The target is TolB protein from Alteribacillus bidgolensis.

Target sequence: MAPERYEGEDGFFQIAAISAGSDIKEVCRNEAFHSLMPYGSRPQIIKTEIHSQEACFIFPSSDQPLELEEQTAFIVRYPSPVYIQDEQYNYFILWASKDEIHEFVSTLAFINT

Starting antibody Fv, numbered sequentially along each chain: VH: QVQLVQSGAEVKKPGESVKVSCKASGYTFTGYYIHWVRQAPGQGLEWMGWINPKSGSTQYNEKFKGRVTITADKSTSTAYMELSSLRSEDTAVYYCARSLFYLDYWGQGTTVTVSS VL: DIQMTQSPSSLSASVGDRVTITCKASQNINKYLAWYQQKPGKAPKLLISSRYPFLSGVPSRFSGSGSGTDFTLTISSLQPEDFATYFCQQDLSRALTFGQGTKVEIK

This is the structural model for those sequences.
């Protein structure tokens, strides 16, 4: 069984909160290159910023399996940590197709004060 | 429905080779990595390697380097694992499993017995 | 390779009990950890990933926690179908490694 996707009129996305240290570079690298290789053997990490928070895109290389082809990740640091079931999470991750990822990212907003 | 159906049990002697098959159905075979994982009697799970059936690219656990070969046949939607120079400690159940983010569907297992 | 050490190796519990299983990595693996359930004579079944979105079809009584080196699988109210062996698995390093397993038995 693959991870659950949320599908809607604009296609699909998946979201999670992830916990890591304060270094966005390490978070993006660990996600891009972990051993299940969902982004292939040579993914590209593109540093960026949204709403004054450091972020990255992870674009897959062409050598991943067909179902993962074009699947892109976006990771951004929360302005303040989020707690889910008493676990602290510092980073938001969004998965979407290469063609849709920028549109989904453009709709992100942080509600923290 | 996703299924991975493996070949039947094998009894081998030390020094021989074994080739286990894993036939996939219910999904696009080239859409997922295929992994091989073994479990010796009363022991935990040991990862052997993976193949990308689309490209034929593989990665192996260094413990098995030089003894394991993983292949895939797109025309039959079947992956294979061949283990050579068998030893008694290679006695185990051998599983295939597919992945994207997790090893989400597993074959039923193939028992390989290596007896002297 | 990253070694994964589970404890306890076995436990006895009654239906309705809260059960906690731990897994320790030999080095920091952040949240690159998954839990699998295996019933006798069957292949393992994916149960929980600590890093990726929630899996569909997994009962809500299963939860995972932890980051770094220490991880916990909790079954909030044990059901008859939950008596099985549970394995943790890391996927930060190239060589996927599994814990030795924790057998959950009927008391």
């Amino acid at each position: 069984m693959a991870p659950e996707r949320y599908e809607g009129e604009d296609g699909f996305f998946q979201i999670a909160a992830i916990s890591a240290g304060s270094d966005i570079k390490e978070v993006c690298r660990n996600e891009a290159f972990h051993s299940l290789m969902p982004y292939g053997s040579r993914p590209q990490i593109i540093k960026t910023e949204i709403h004054s928070q450091e972020a990255c895109f992870i674009f897959p290389s062409s050598d991943q399996p067909l179902e993962l082809e074009e699947q892109t990740a976006f990771i951004v640091r929360y302005p303040s940590p989020v707690y889910i079931q008493d676990e602290q999470y510092n980073y938001f991750i969004l998965w979407a197709s290469k063609d849709e990822i920028h549109e989904f990212v453009s709709t992100l907003a942080f509600i923290n004060t | 429905q996703v299924q991975l159906v493996q070949s039947g049990a094998e009894v081998k002697k030390p020094g021989e080779s074994v080739k286990v098959s894993c036939k996939a159905s219910g999904y696009t075979f080239t859409g997922y990595y295929i992994h091989w994982v073994r479990q010796a009697p009363g022991q935990g799970l040991e990862w052997m390697g993976w193949i990308n059936p689309k490209s034929g690219s593989t990665q192996y656990n260094e413990k098995f380097k030089g003894r394991v070969t993983i292949t895939a046949d797109k025309s039959t939607s079947t992956a294979y694992m061949e283990l050579s120079s068998l030893r008694s400690e290679d006695t185990a159940v051998y599983y295939c499993a597919r992945s994207l983010f997790y090893l989400d569907y597993w074959g039923q297992g193939t028992t390989v017995t290596v007896s002297s | 390779d990253i070694q994964m050490t589970q404890s306890p190796s076995s436990l006895s519990a009654s239906v309705g009990d809260r059960v906690t299983i731990t897994c320790k990595a030999s080095q920091n693996i952040n949240k690159y950890l998954a839990w699998y359930q295996q019933k006798p004579g069957k292949a393992p079944k994916l149960l929980i990933s600590s890093r990726y979105p929630f899996l569909s079809g997994v009962p809500s009584r299963f939860s995972g926690s932890g980051s770094g080196t220490d991880f916990t699988l909790t079954i909030s109210s044990l059901q008859p179908e939950d008596f099985a062996t549970y394995f943790c698995q890391q996927d930060l390093s190239r060589a996927l490694t599994f814990g030795q397993g924790t057998k959950v038995e009927i008391k």

All structures and binding effects described here are computed predictions, not laboratory measurements.

## Mutant 1: VH Y33→E + VL D91→R

VH Y33, in CDR-H1, hydrogen bonds to the backbone of target M37 and packs against M37 and P65. VL D91, in CDR-L3, hydrogen bonds through its backbone to target S35 and rests on L36.

The pair is predicted to be severely damaging, and the model cannot place the antibody reliably. Glutamate puts a charge where a ring meets nonpolar side chains, while arginine adds length and reverses a charge. Either could be responsible.

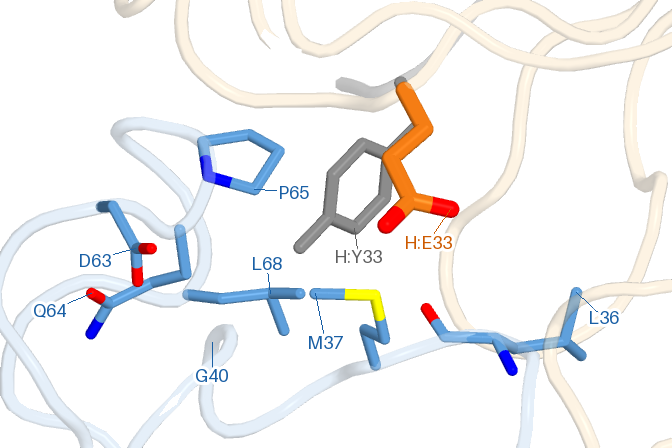
VH Y33→E laid onto the earlier pose near target M37 and P65, with the old side chain gray, the new one orange and target residues blue. These views use one predicted model apiece and draw its polar contacts as dashes; only those that persist from model to model count as bonds in the text.

## Mutant 2: VH Y33→W

The same tyrosine, lying against target M37 and P65, now changes alone to a larger aromatic residue.

This mutant is far less likely to bind, by the model, and has no dependable pose. Aromatic character is evidently not enough. Tryptophan is wider and lacks the hydroxyl, so it probably cannot reproduce both the fit and the hydrogen bond to the M37 backbone.

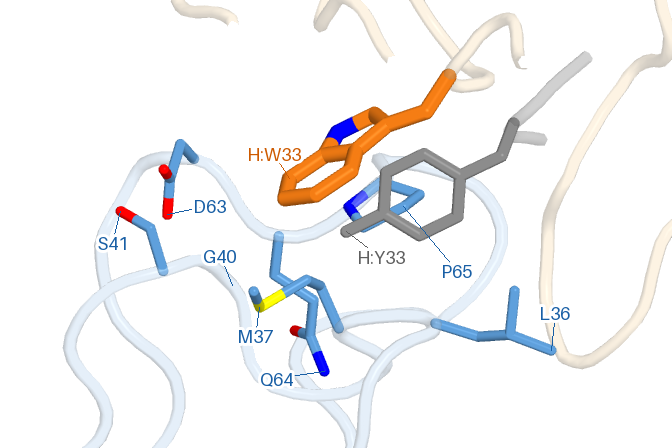
VH Y33→W with target L36, M37, Q64 and P65.

## Mutant 3: VH N52→L + VH F101→V

VH N52, in CDR-H2, hydrogen bonds to the backbone of target D63 and touches P65. VH F101, in CDR-H3, sits among target P38, L68, Q71 and W95.

Together the mutations are expected to hurt greatly, and the binding mode becomes uncertain. Leucine's side chain cannot hydrogen bond, and valine probably fills too little of the space the phenyl ring occupies. Their separate costs are unknown.

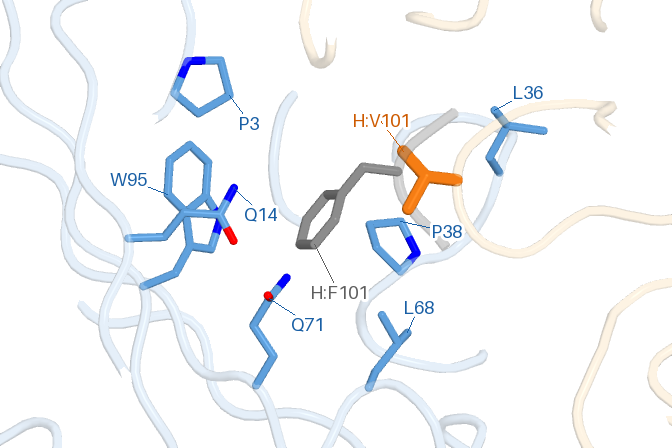
VH F101→V with target P38, L68, Q71 and W95.

## Mutant 4: VH G31→Y

VH G31, in CDR-H1, forms a main-chain hydrogen bond with the backbone of target E67.

The mutation is predicted to diminish binding sharply, leaving no credible docked structure. Tyrosine has the backbone atoms for the same bond, so the likelier problem is that its ring crowds the target or that the loop needs a conformation glycine adopts more easily.

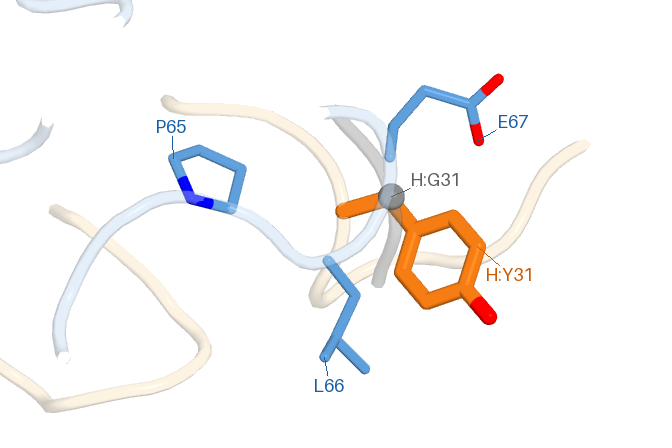
VH G31→Y beside target P65, L66 and E67.

## Mutant 5: VH Y33→P

Proline replaces the CDR-H1 tyrosine that covers target M37 and P65 and bonds to the M37 backbone.

The result is a much poorer predicted binder, with no settled orientation on the target. Proline offers neither the broad ring face nor the hydroxyl, and its restricted backbone may also distort the loop.

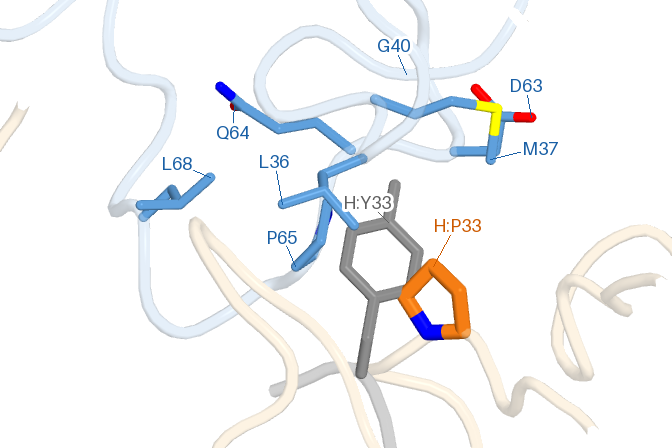
VH Y33→P with target M37, P65 and L68.

## Mutant 6: VH T28→S + VH N52→R

VH T28, in CDR-H1, only grazes target L66. VH N52 lies against target P65 and bonds to the D63 backbone.

This combination is expected to hurt badly, and the model finds no convincing complex. Suspicion falls on N52→R, since T28→S only removes a methyl group at the margin, though neither is tested alone. Arginine can donate hydrogen bonds, but it may be too long for a spot where asparagine reaches the target backbone.

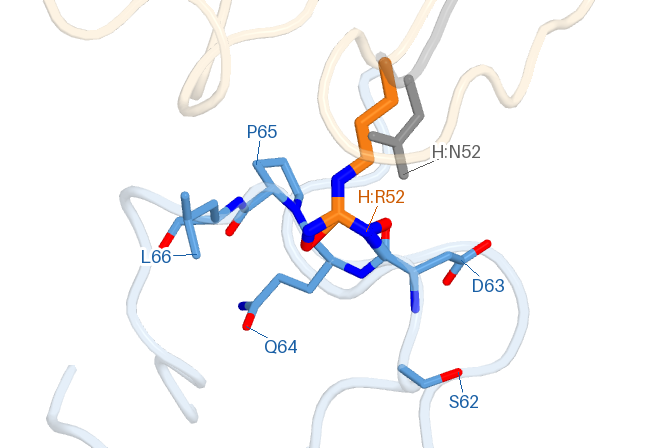
VH N52→R with target D63, Q64 and P65.

## Mutant 7: VL K31→A

VL K31, in CDR-L1, forms a salt bridge with target E87 and leans on S19.

The mutation is predicted to be tolerated, with essentially no change, and the starting design remains the best design so far. Alanine makes no lasting contact with the target, which suggests that the lysine's interactions are worth little. Salt bridges near solvent often are, because water can satisfy both charges.

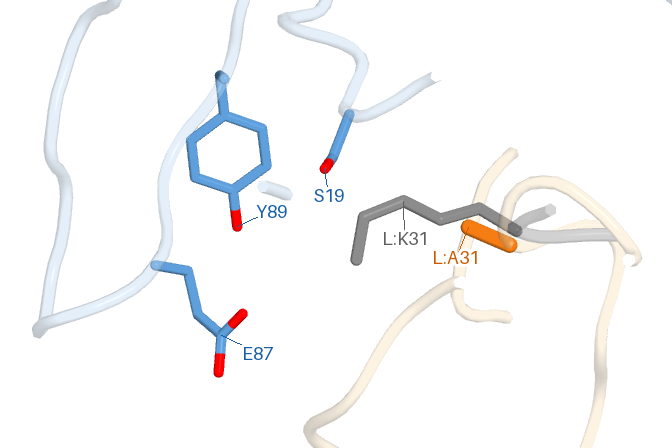
VL K31→A with target S19, E87 and Y89.

## Mutant 8: VH T30→R + VH L100→V

VH T30, in CDR-H1, shares a backbone hydrogen bond with target L66. VH L100, in CDR-H3, packs against target E67 and L68.

The pair is predicted to boost binding. It becomes the best design so far, and both mutations carry forward.

VH R30 keeps the backbone bond and adds packing against L66, while VH V100 touches L68 but no longer E67. Elsewhere, VH Y33 gains contact with target L68, the VL S50 backbone bonds to target Y89, and VL P53 meets target I84. Arginine's long aliphatic stem suits a leucine neighbor, and the smaller valine may let the interface settle closer. Neither mutation can be credited alone.

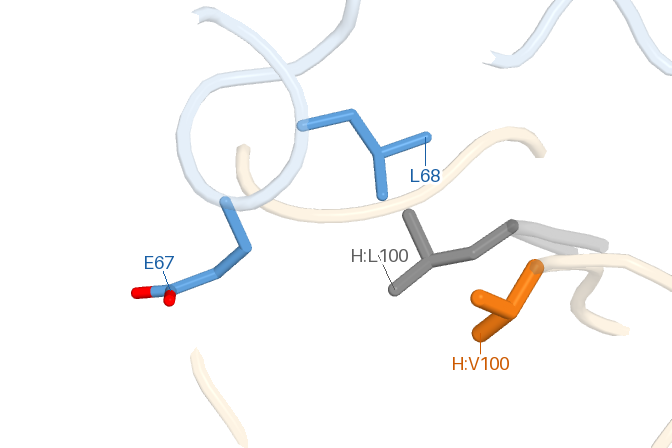
VH L100→V with target E67 and L68.

## Mutant 9: VH R30→T + VL R51→A

VH R30, which packs on target L66 and bonds to its backbone, reverts to threonine. VL R51, in CDR-L2, forms a salt bridge with target E31 and a hydrogen bond with H34.

By the model, this mutant is much less likely to bind than the best design so far, and its pose is unreliable. Threonine at VH 30 is compatible with the starting complex, so a plausible cause is that target E31 loses its positive partner with nothing to replace it. The reversion may add to the cost.

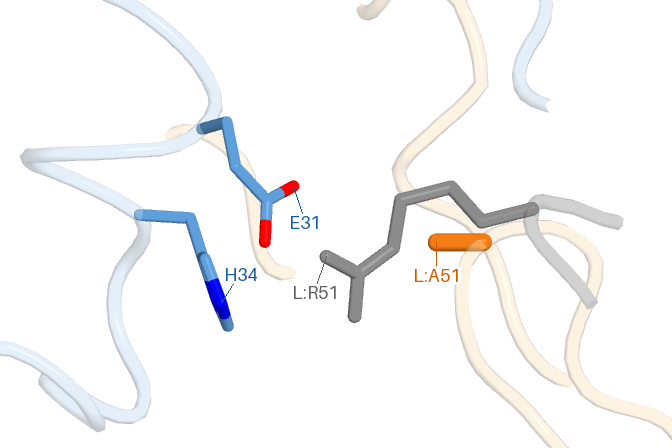
VL R51→A laid onto the earlier pose near target E31 and H34.

## Mutant 10: VH Y33→N + VL Y52→F

In the best design so far, VH Y33 bonds to the target M37 backbone and contacts M37, P65 and L68. VL Y52, in CDR-L2, packs against target P3, A16 and W95.

The mutations are predicted to be highly damaging, and no trustworthy pose emerges. Asparagine is polar but probably too short to replace the tyrosine's bond and packing. VL Y52→F keeps its ring and looks milder, although its effect is not isolated.

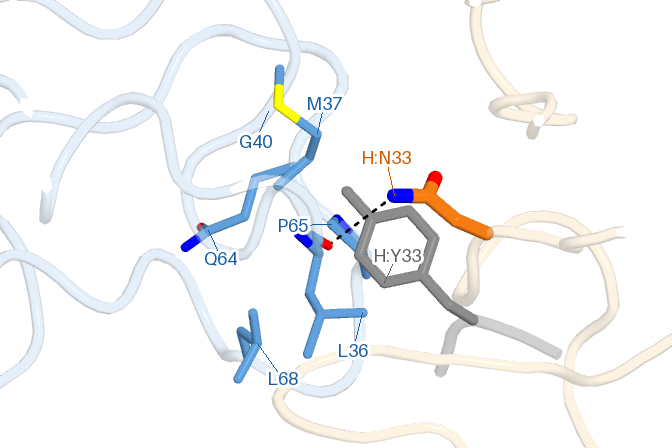
VH Y33→N with target M37, P65 and L68.

## Mutant 11: VH Y33→I + VL L55→F

VH Y33 spans target M37, P65 and L68, while VL L55, in CDR-L2, touches target A2.

This is a far poorer predicted binder, which the model fails to dock consistently. Isoleucine is hydrophobic but has no flat ring or hydrogen-bonding group. The larger residue at VL 55 may contribute, but the other substitutions at VH 33 suggest that losing the tyrosine is enough.

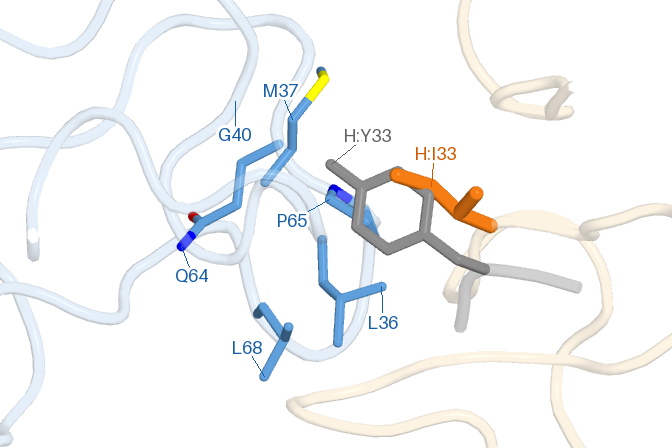
VH Y33→I with target L36, M37, P65 and L68.

## Mutant 12: VH F101→Y

The mutation adds a hydroxyl to the CDR-H3 ring that lies against target P38, Q71 and W95.

It is expected to hurt severely, and the model loses confidence in the complex. The site probably has no room or no partner for the hydroxyl, and burying an unsatisfied polar group is costly. Together with the valine in mutant 3, this suggests a space closely matched to phenylalanine.

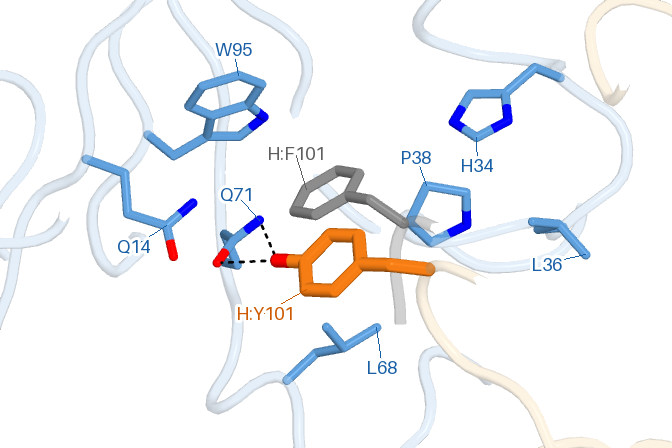
VH F101→Y with target P38, L68, Q71 and W95.

## Mutant 13: VL Y52→G + VL F54→R

Both residues are CDR-L2 aromatics. VL Y52 rests on target P3, A16 and W95, and VL F54 on target I84.

The pair is predicted to diminish binding and is not kept. VL G52 only brushes target A2, P3 and Q14, and VL R54 scarcely reaches A2. Backbone hydrogen bonds appear from VL R51 to target Q14 and from VL D91 to target H34, and VL P53 meets target R5. However, the contacts of VH K54 with target P65, VL K31 with S19 and VL S50 with Y89 disappear. The new interactions apparently do not make up for these losses and the missing aromatic packing.

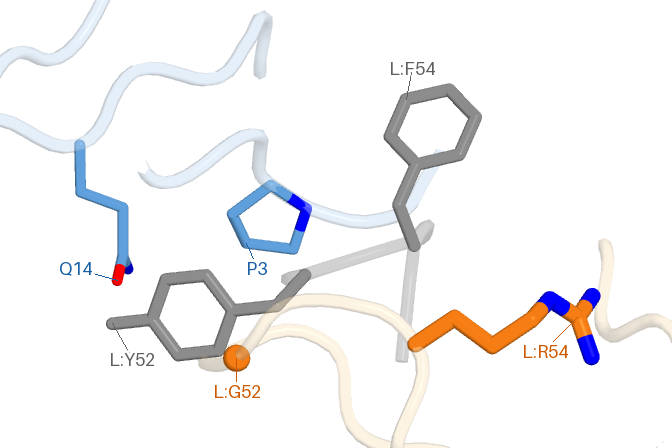
VL Y52→G + VL F54→R near target P3 and Q14, with the old binder laid onto the new pose.

## Mutant 14: VL A95→G

VL A95, in CDR-L3, has no persistent contact with the target.

The mutation is predicted to be advantageous and carries forward into a new best design so far. The backbones of VL G95 and VL R94 both gain hydrogen bonds to target S35. Meanwhile, VL S50, Y52 and P53 lose their contacts with target Y89, P3 and I84, respectively. Glycine probably lets the loop turn its backbone toward S35, which seems to matter more than those outlying contacts.

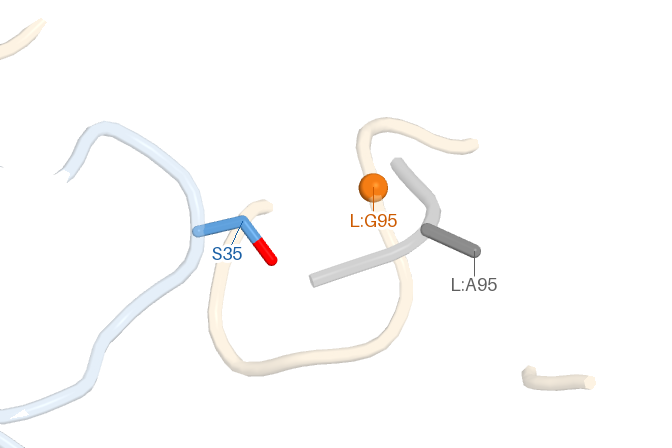
VL A95→G beside target S35.

## Mutant 15: VL K31→R + VL R51→A

VL K31 forms a salt bridge with target E87 and packs against S19 and Y89. VL R51 forms a salt bridge with target E31.

The combination is expected to help, and both mutations are kept. The antibody shifts on the target. VL A51 makes no stable contact, but VL R31 takes over the salt bridge to E31 and packs against target I18. VL Y52 now lies against target E31 and H34 and hydrogen bonds to H34. Hydrogen bonds from the VH G31 backbone to target E67 and the VL G66 backbone to target E87 are lost, as is one from VL D91 to target S35.

Mutant 9 also contains VL R51→A but supplies no replacement charge. The contrast suggests that target E31 needs a positive partner, which can come from either CDR-L1 or CDR-L2, though the mutants differ at other positions too.

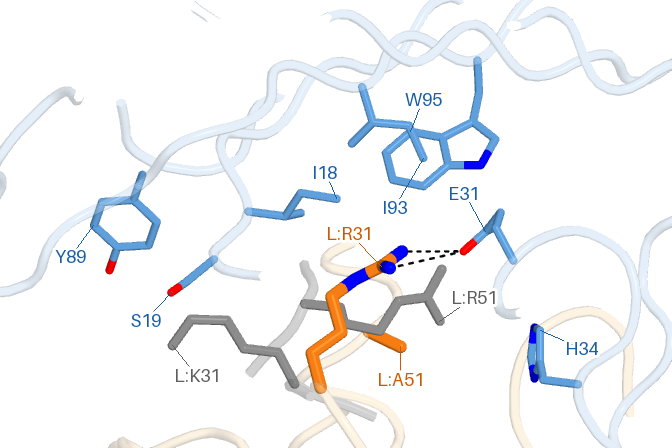
VL K31→R + VL R51→A with target I18, S19, E31 and H34.

## The final design and what the target favors

Mutant 15 is the best design overall. It carries VH T30→R + VH L100→V + VL K31→R + VL R51→A + VL A95→G and is a far better predicted binder than the starting design, with a confidently modelled interface.

Final sequence: VH: QVQLVQSGAEVKKPGESVKVSCKASGYTFRGYYIHWVRQAPGQGLEWMGWINPKSGSTQYNEKFKGRVTITADKSTSTAYMELSSLRSEDTAVYYCARSVFYLDYWGQGTTVTVSS VL: DIQMTQSPSSLSASVGDRVTITCKASQNINRYLAWYQQKPGKAPKLLISSAYPFLSGVPSRFSGSGSGTDFTLTISSLQPEDFATYFCQQDLSRGLTFGQGTKVEIK

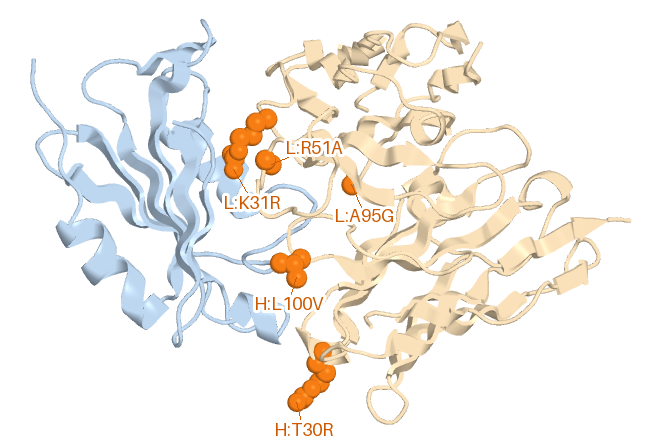
The final complex, with the target pale blue, the binder pale orange and side chains that differ from the start shown as orange spheres.

On the VH side, the predictions favor a close fit to target M37, P38 and the stretch from D63 to E69. Tyrosine at VH 33 combines packing on M37 and P65 with a bond to the target backbone, and phenylalanine at VH 101 supplies a nonpolar ring against P38 and L68. Glycine at VH 31 is preferred to a bulky ring, and the short, polar asparagine at VH 52 appears worth keeping. Arginine at VH 30 and valine at VH 100, beside target L66 and L68, are favored as a pair.

On the VL side, the predictions favor a positive partner for target E31, supplied here by arginine at VL 31 alongside alanine at VL 51. They also favor aromatics at VL 52 and 54, near target W95, and glycine at VL 95 so that the CDR-L3 backbone can engage target S35. The salt bridge to target E87 appears dispensable.

The changes to avoid, by the model, are replacing VH Y33 or F101 even with similar aromatics, adding bulk at VH 31 or 52, stripping both rings from CDR-L2, and leaving target E31 without a countercharge.